Mutating a nanobody against a ketosteroid isomerase-like protein

The target was a ketosteroid isomerase-like protein from Actinomycetes, possibly a single domain of it. The site was a patch of helices, strands and loops, which a 119-residue nanobody met mainly through its CDR3 loop, with help from the other CDRs and the framework. All structures were computed, and every verdict on binding came from a prediction, not a measurement.

Target sequence: MDAPTAIRKICDAWIAGDNSRIAELFAEDGIFVDPLHERTLTGPADILTTNQPGVDALTEVTIELHHLLGTGDLALAEGRMSAKIVANGALMDFEFAMVAETRDGLISRLTEYFDTAPLH

Starting nanobody: QVQLVESGGGLVQAGGSLRLSCTASGRTSSIDIVAWFRQAPGKEREFLATVTWSDGSTYYMDSVKGRFTISRDKGKNTVYLQMDSLKPEDTAVYYCTAIDFRNPSLAYWGQGTQVTVSS

A model of the two together, with the target as the first chain:
Amino acid sequence: MDAPTAIRKICDAWIAGDNSRIAELFAEDGIFVDPLHERTLTGPADILTTNQPGVDALTEVTIELHHLLGTGDLALAEGRMSAKIVANGALMDFEFAMVAETRDGLISRLTEYFDTAPLH
Amino acid sequence: QVQLVESGGGLVQAGGSLRLSCTASGRTSSIDIVAWFRQAPGKEREFLATVTWSDGSTYYMDSVKGRFTISRDKGKNTVYLQMDSLKPEDTAVYYCTAIDFRNPSLAYWGQGTQVTVSS
Repeated sequence: MDAPTAIRKICDAWIAGDNSRIAELFAEDGIFVDPLHERTLTGPADILTTNQPGVDALTEVTIELHHLLGTGDLALAEGRMSAKIVANGALMDFEFAMVAETRDGLISRLTEYFDTAPLH
Repeated sequence: QVQLVESGGGLVQAGGSLRLSCTASGRTSSIDIVAWFRQAPGKEREFLATVTWSDGSTYYMDSVKGRFTISRDKGKNTVYLQMDSLKPEDTAVYYCTAIDFRNPSLAYWGQGTQVTVSS
């Protein structure tokens, strides 16, 4: 699995609401990084646990990739995600970017950037 | 960062009630959703209920609908799970979680509180 394919599989798993498919893409020492919130998760178990509440709180997830660039073991994507909150049906919608690095067919590093305008 | 601390767990007989609390601290203004999960021994974590921070809207899984009530008190930065008509199969560690929609991939988790329901 190369890095561009890894990004597409992450998006497909979010759309399907299948968090175990996200975690399985990571190497045992693979890291998931959110630089804005200064959080780093290591390994499939940590990622599965931390990501699960978001997967359960959202439905009707769509993801549109505006750009997906890279080849081999490095890729960058930017896109837009929209979803409905299960509790009230309200729409949420944000732009994001991600950078994926792979090693031996698994993700060694995934960095995610989300629109932070409401945080300022 | 957001820190979550659960309390209110304990031992209760079947048919009894408990109220769990989850108090948030830190960057609490960024919280959009709070949810409760549980994990029974040897089982996967189970999503139970969620409350939307802004308007108090709730959603319940069928397994707890009608018996459990989630609510929040914004002034105290606290979410509650009222559990009524408890059954032995409700025995689990109960966790609260918080989600910021600006990063829905990275929820915050509390340490959990044990609930044990004896027959």

Numbering runs sequentially along each chain and follows no antibody scheme. Each mutant was built on, and compared with, the best design so far, called the parent.

1. T50V replaced the nanobody's Thr50, a CDR2 residue that only grazed the target's Val86 and Ala87. The binder with T50V was predicted to be a stronger hit and became the parent. Valine touched the same residues just as lightly, and the nanobody's Ile33 eased away from the target's Ala57. Exchanging a hydroxyl for a methyl may have suited these nonpolar neighbors, but the contacts did not explain the gain.

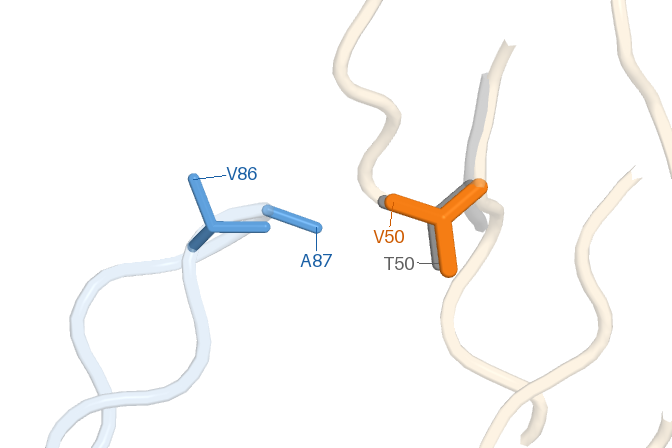
T50V near the target's Val86 and Ala87, with the old side chain gray, the new one orange and target residues blue. In every panel, a dashed line is a polar contact in that particular model; some don't hold up in repeat predictions, and the text doesn't count them.

2. N103V changed a CDR3 asparagine that hydrogen-bonded to the target's Asp34 and lay against Phe114. Taken on its own, it appeared binding-neutral in the prediction, and the parent stayed. Valine gave up the Asp34 bond and rested on His37 and Phe114, while the nanobody's Arg102 and Ser105 gained hydrogen bonds to the target's Thr116 and Asn51, respectively. These gains may have offset the loss.

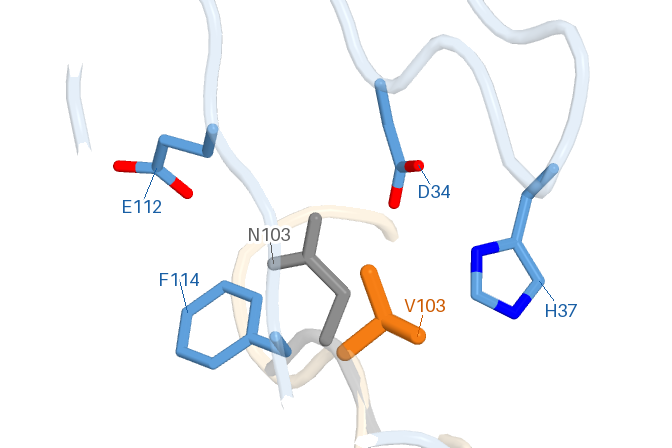
N103V with the target's Asp34, His37, Glu112 and Phe114.

3. I99K put lysine in place of a CDR3 isoleucine that sat on the target's Pro53. It left the nanobody a far weaker predicted binder and was dropped. No reliable complex emerged, so new contacts could not be read. A proline ring offers nothing to pair with a charge, and a long, charged side chain was probably costly to bury there.

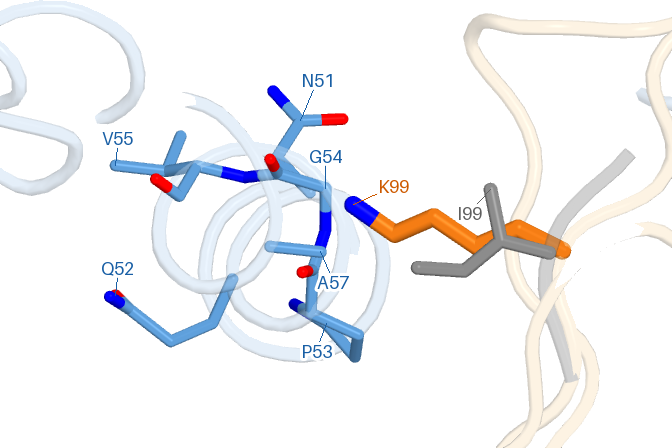
I99K overlaid on the parent's pose, near the target's Gln52, Pro53 and Gly54.

4. T58V, Y59N and F101N came together. In CDR2, Thr58 brushed the target's Ala87 and Tyr59 lay on Val86 and Ala87, while Phe101 in CDR3 covered Leu58, Ile85 and Met92. This mutant was flagged as probably far looser than the parent and was set aside. Its placement was uncertain. Trading aromatic rings for small polar amides plausibly stripped away hydrophobic packing, though no single mutation could be blamed.

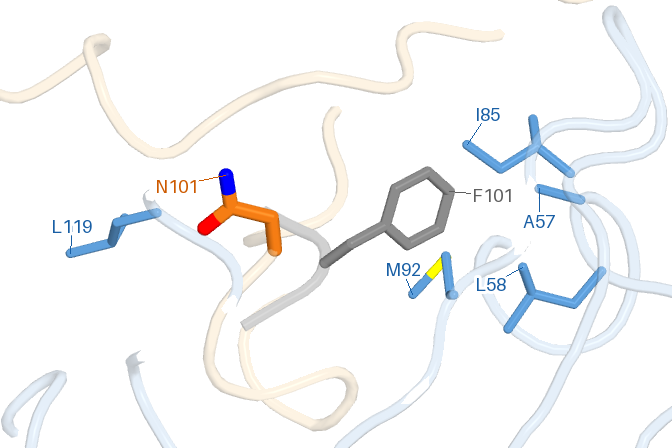
F101N overlaid on the parent's pose, with the target's Leu58, Ile85 and Met92.

5. T58Y, I99F and L106K altered the threonine near the target's Ala87, the isoleucine on Pro53, and a CDR3 leucine nestled among Phe32, Asp34, Arg39, Leu41 and Thr50. That leucine's backbone also hydrogen-bonded to Arg39. With these mutations present, the hold on the target was predicted to loosen greatly, so the parent remained. The model found no trustworthy arrangement. Lysine may have been repelled by Arg39, or phenylalanine may have crowded Pro53, but the effects could not be separated.

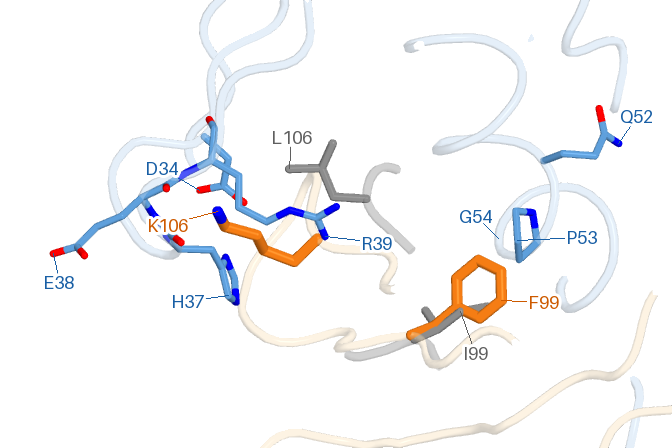
L106K and I99F overlaid on the parent's pose, with the target's Asp34, Arg39 and Pro53.

6. I33W, F101D and L106R replaced Ile33 in CDR1, which skimmed the target's Ala57 and Ile85, along with Phe101 on the patch around Ile85 and Leu106 beside Phe32 and Arg39. Computed against the parent, the outcome was strongly negative for binding, and none was kept. The complex could not be modelled with confidence. Putting charges where hydrophobic side chains had packed was a likely cause, although the bulky tryptophan could also have contributed.

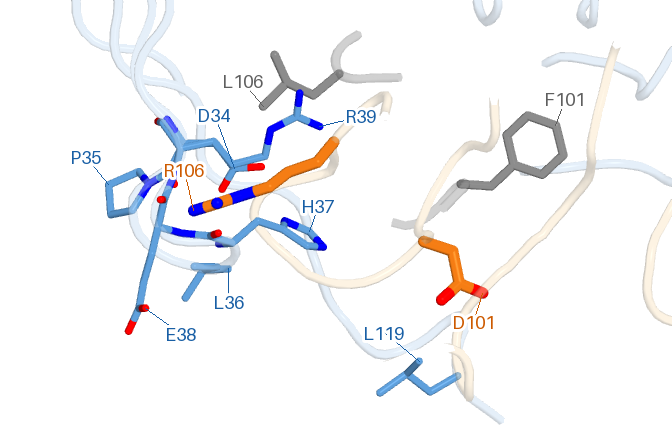
L106R and F101D overlaid on the parent's pose, with the target's Asp34, His37, Arg39 and Leu119.

7. N103L, P104F and S105H rewrote a stretch of CDR3. Asn103 had hydrogen-bonded to the target's Asp34, Pro104 had rested on Trp14, Leu58 and Phe114, and Ser105 had touched Phe32 and hydrogen-bonded to Glu112. The resulting binder was a weaker predicted hit and was not kept.

The loop sat differently, with Leu103 against the target's Trp14, Met81, Phe96 and Met98, Phe104 among Ile10, Ile22, Phe26, Phe32 and Leu110, and His105 against Trp14, Gly54 and Leu58. New backbone hydrogen bonds reached Trp14, Glu112 and Asn51, but the original side-chain bonds disappeared, as did the bond from the nanobody's Leu106 to the target's Arg39. The extra hydrophobic contact apparently did not repay that rearrangement.

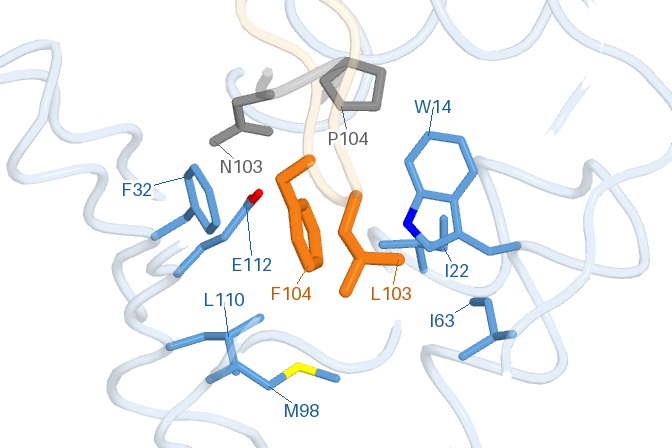
P104F and N103L with the parent overlaid on the mutant's pose, among the target's Trp14, Ile22, Phe32, Met98 and Glu112.

8. A107M lengthened a CDR3 alanine that touched the target's Pro53 and made backbone hydrogen bonds to the target's Arg39 and Thr50. By itself, it appeared to disfavor predicted binding heavily, and the parent kept its alanine. No dependable pose was obtained. Backbone bonds require the chains to lie close, which probably left no room for methionine.

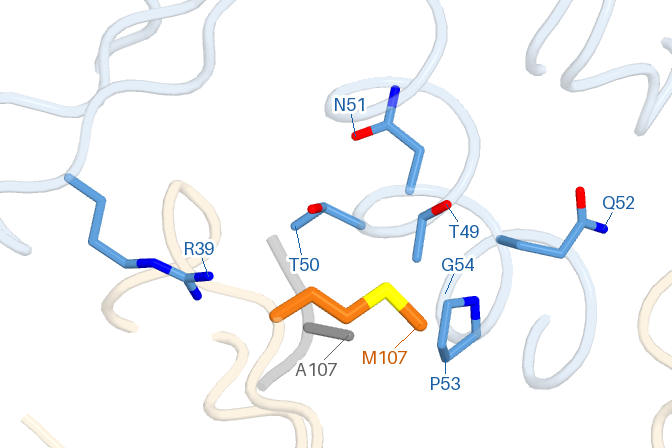
A107M overlaid on the parent's pose, with the target's Arg39, Thr50 and Pro53.

9. T97I replaced a threonine at the base of CDR3 that lay against the target's Pro53. It left the nanobody a much weaker binder in the prediction and was discarded. The model could not settle on a complex. Isoleucine keeps threonine's branching but is larger and lacks its hydroxyl, and either difference could have mattered.

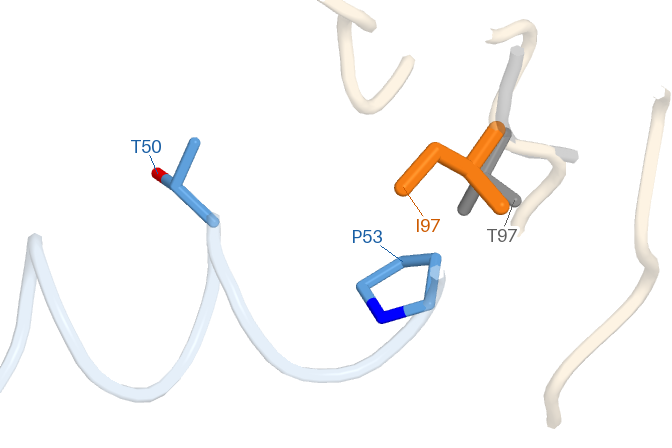
T97I overlaid on the parent's pose, beside the target's Thr50 and Pro53.

10. T97L put leucine at the same position, where threonine met the target's Pro53. The prediction flagged it as probably far looser, and Thr97 stayed. Again there was no credible pose. Since isoleucine and leucine branch differently yet fared alike, the likelier problem was their shared extra bulk or the missing hydroxyl.

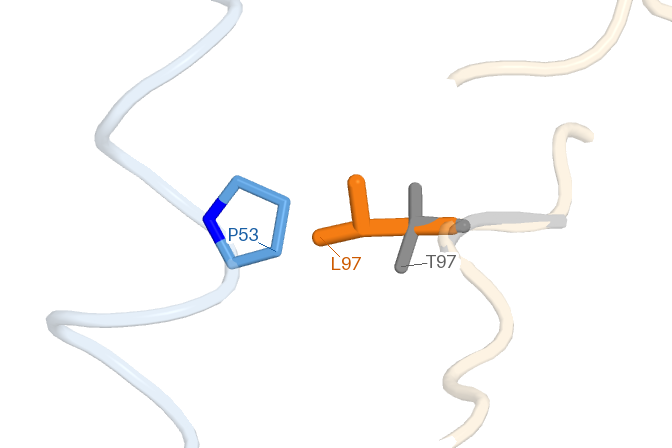
T97L overlaid on the parent's pose, beside the target's Pro53.

11. I99V trimmed one carbon from the CDR3 isoleucine resting on the target's Pro53. With valine present, the hold was predicted to tighten, and this mutant, which also carried T50V, became the parent. Val99 contacted Gly54 as well as Pro53, and the nanobody's Ile33 and Phe101 now pressed against the target's Ala57. A smaller, still nonpolar side chain seemed to let the nanobody settle closer to this helix.

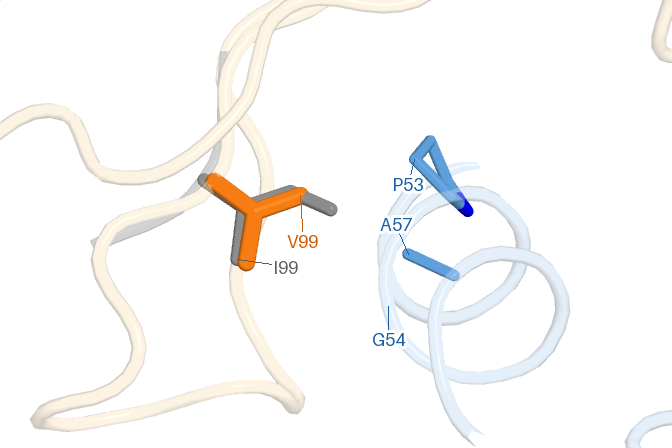
I99V with the target's Pro53, Gly54 and Ala57.

12. F101L exchanged the CDR3 ring that covered the target's Ala57, Leu58, Ile85 and Met92 for leucine. Computed against the parent, the outcome was about flat for binding, and the parent was retained. Leucine lost Ala57 but kept the rest, suggesting that this patch needed hydrophobic cover without requiring an aromatic ring.

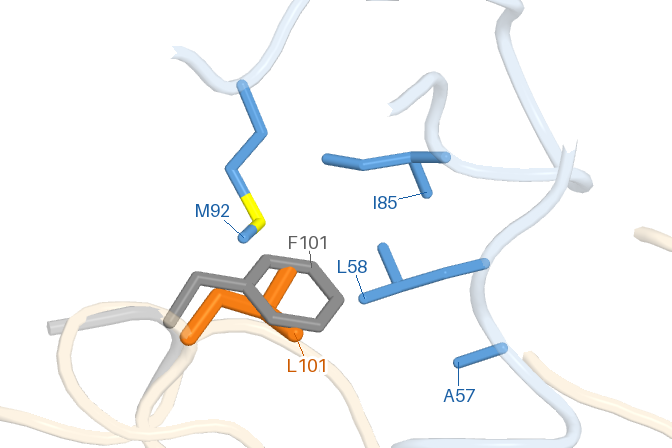
F101L with the target's Ala57, Leu58, Ile85 and Met92.

13. N103Y placed tyrosine where the CDR3 asparagine hydrogen-bonded to the target's Asp34 and touched Phe114. The binder with N103Y was predicted to be a weaker hit and went no further. Tyrosine lay on His37 and Phe114 without the Asp34 bond, while the nanobody's Arg102 reached the target's Pro118 and its Ser105 bonded to Asn51. Valine had lost the same Asp34 bond with no predicted penalty on an earlier parent, so tyrosine's size was the more plausible cause.

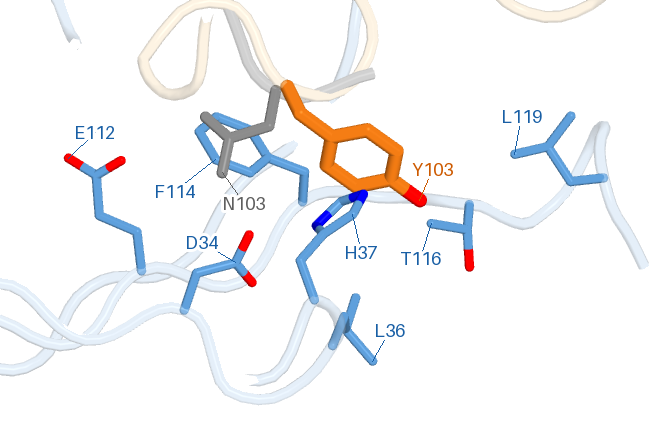
N103Y with the target's Asp34, His37, Glu112 and Phe114.

14. V99E introduced glutamate where the CDR3 valine fitted against the target's Pro53 and Gly54. Taken alone, it appeared strongly unfavorable for predicted binding, and valine was kept. The mutant had no well-defined position on the target. Together with the lysine result, this suggested that the snug surface tolerated neither sign of charge.

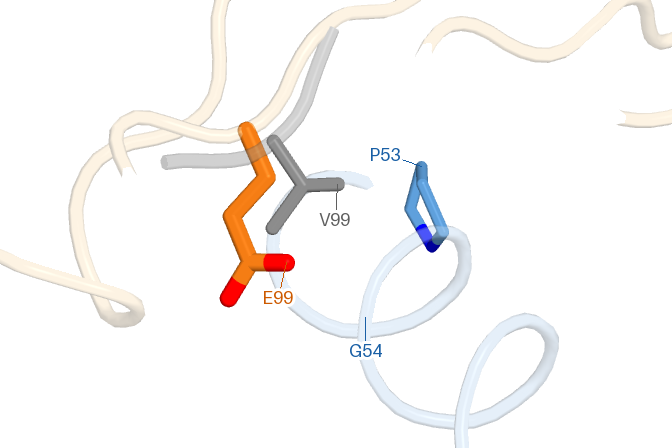
V99E overlaid on the parent's pose, with the target's Pro53 and Gly54.

15. I33V, T52L and F101L touched every CDR. Ile33 had lain on the target's Ala57, Thr52 on Asn88, and Phe101 on Ala57, Leu58, Ile85 and Met92. The set left the nanobody a stronger predicted binder, and it became the parent.

Val33 only skimmed Ala57, Leu52 stayed on Asn88, and Leu101 kept Leu58, Ile85 and Met92. Elsewhere, the nanobody's Arg102 met the target's Phe94, its Asn103 gained a hydrogen bond to His37, and its Ser105 backbone bonded to Asn51. Its Tyr59 lost Ala87, and its Leu106 no longer packed against Arg39. A slight reseating of CDR3 may have helped. F101L alone had been predicted neutral, so the gain probably involved I33V, T52L or the combination.

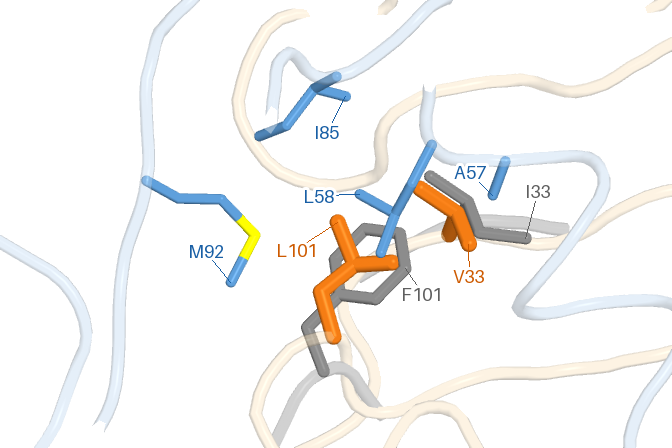
F101L and I33V with the target's Ala57, Leu58, Ile85 and Met92.

16. S57A removed the hydroxyl from a CDR2 serine lying against the target's Ala87 and Asn88. It was flagged as probably indistinguishable from the parent in binding and was not adopted. Alanine made the same contacts, so the hydroxyl seemed to add little.

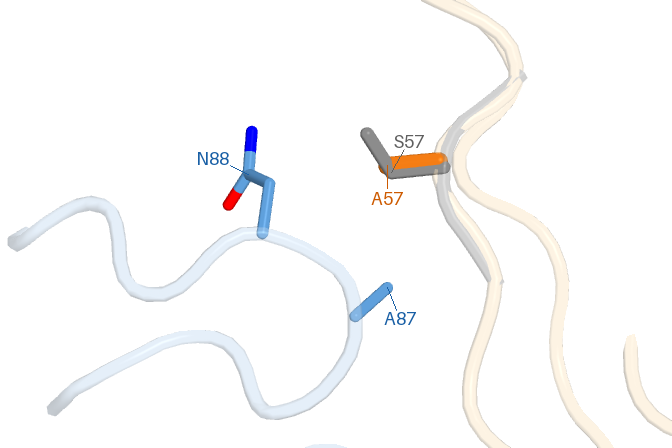
S57A with the target's Ala87 and Asn88.

The best design was mutant 15, carrying I33V, T50V, T52L, I99V and F101L. It was predicted to bind far better than the starting nanobody, and its interface was modelled with confidence.

Final nanobody: QVQLVESGGGLVQAGGSLRLSCTASGRTSSIDVVAWFRQAPGKEREFLAVVLWSDGSTYYMDSVKGRFTISRDKGKNTVYLQMDSLKPEDTAVYYCTAVDLRNPSLAYWGQGTQVTVSS

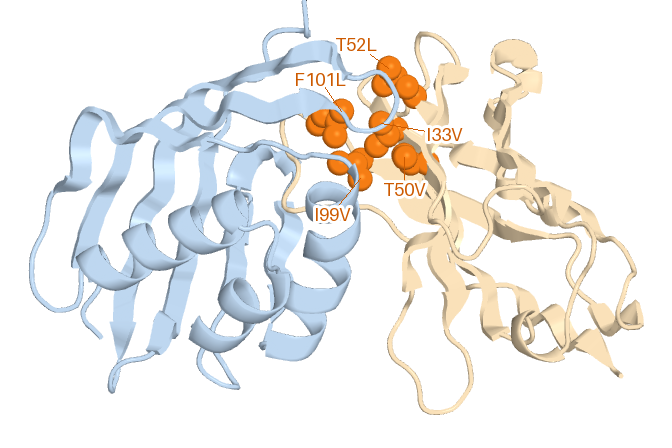
The whole final complex, with the target pale blue, the nanobody pale orange and side chains that differ from the start as orange spheres.

For this target, the predictions favored a close fit of CDR3 around the target's Pro53, with threonine at nanobody position 97, a small nonpolar valine at 99 and alanine at 107. Position 101 suited leucine or phenylalanine over the target's Leu58, Ile85 and Met92. Position 103 accepted asparagine, which bonded to Asp34 and His37, or a compact valine, but fared worse with tyrosine. The favored designs also kept the nanobody's Pro104 near Trp14, its Ser105 bonded to Glu112 and its Leu106 against Phe32 and Leu41, although these were changed only in groups.

Toward the edges, the predictions favored valine at nanobody position 50 and accepted serine or alanine at 57, while Val33 and Leu52 were supported only as part of a set. They argued against charge at 99 and larger side chains at 97 and 107 and, less certainly, against polar or charged residues at 101 and 106 or a bulky rewrite of 103 to 105.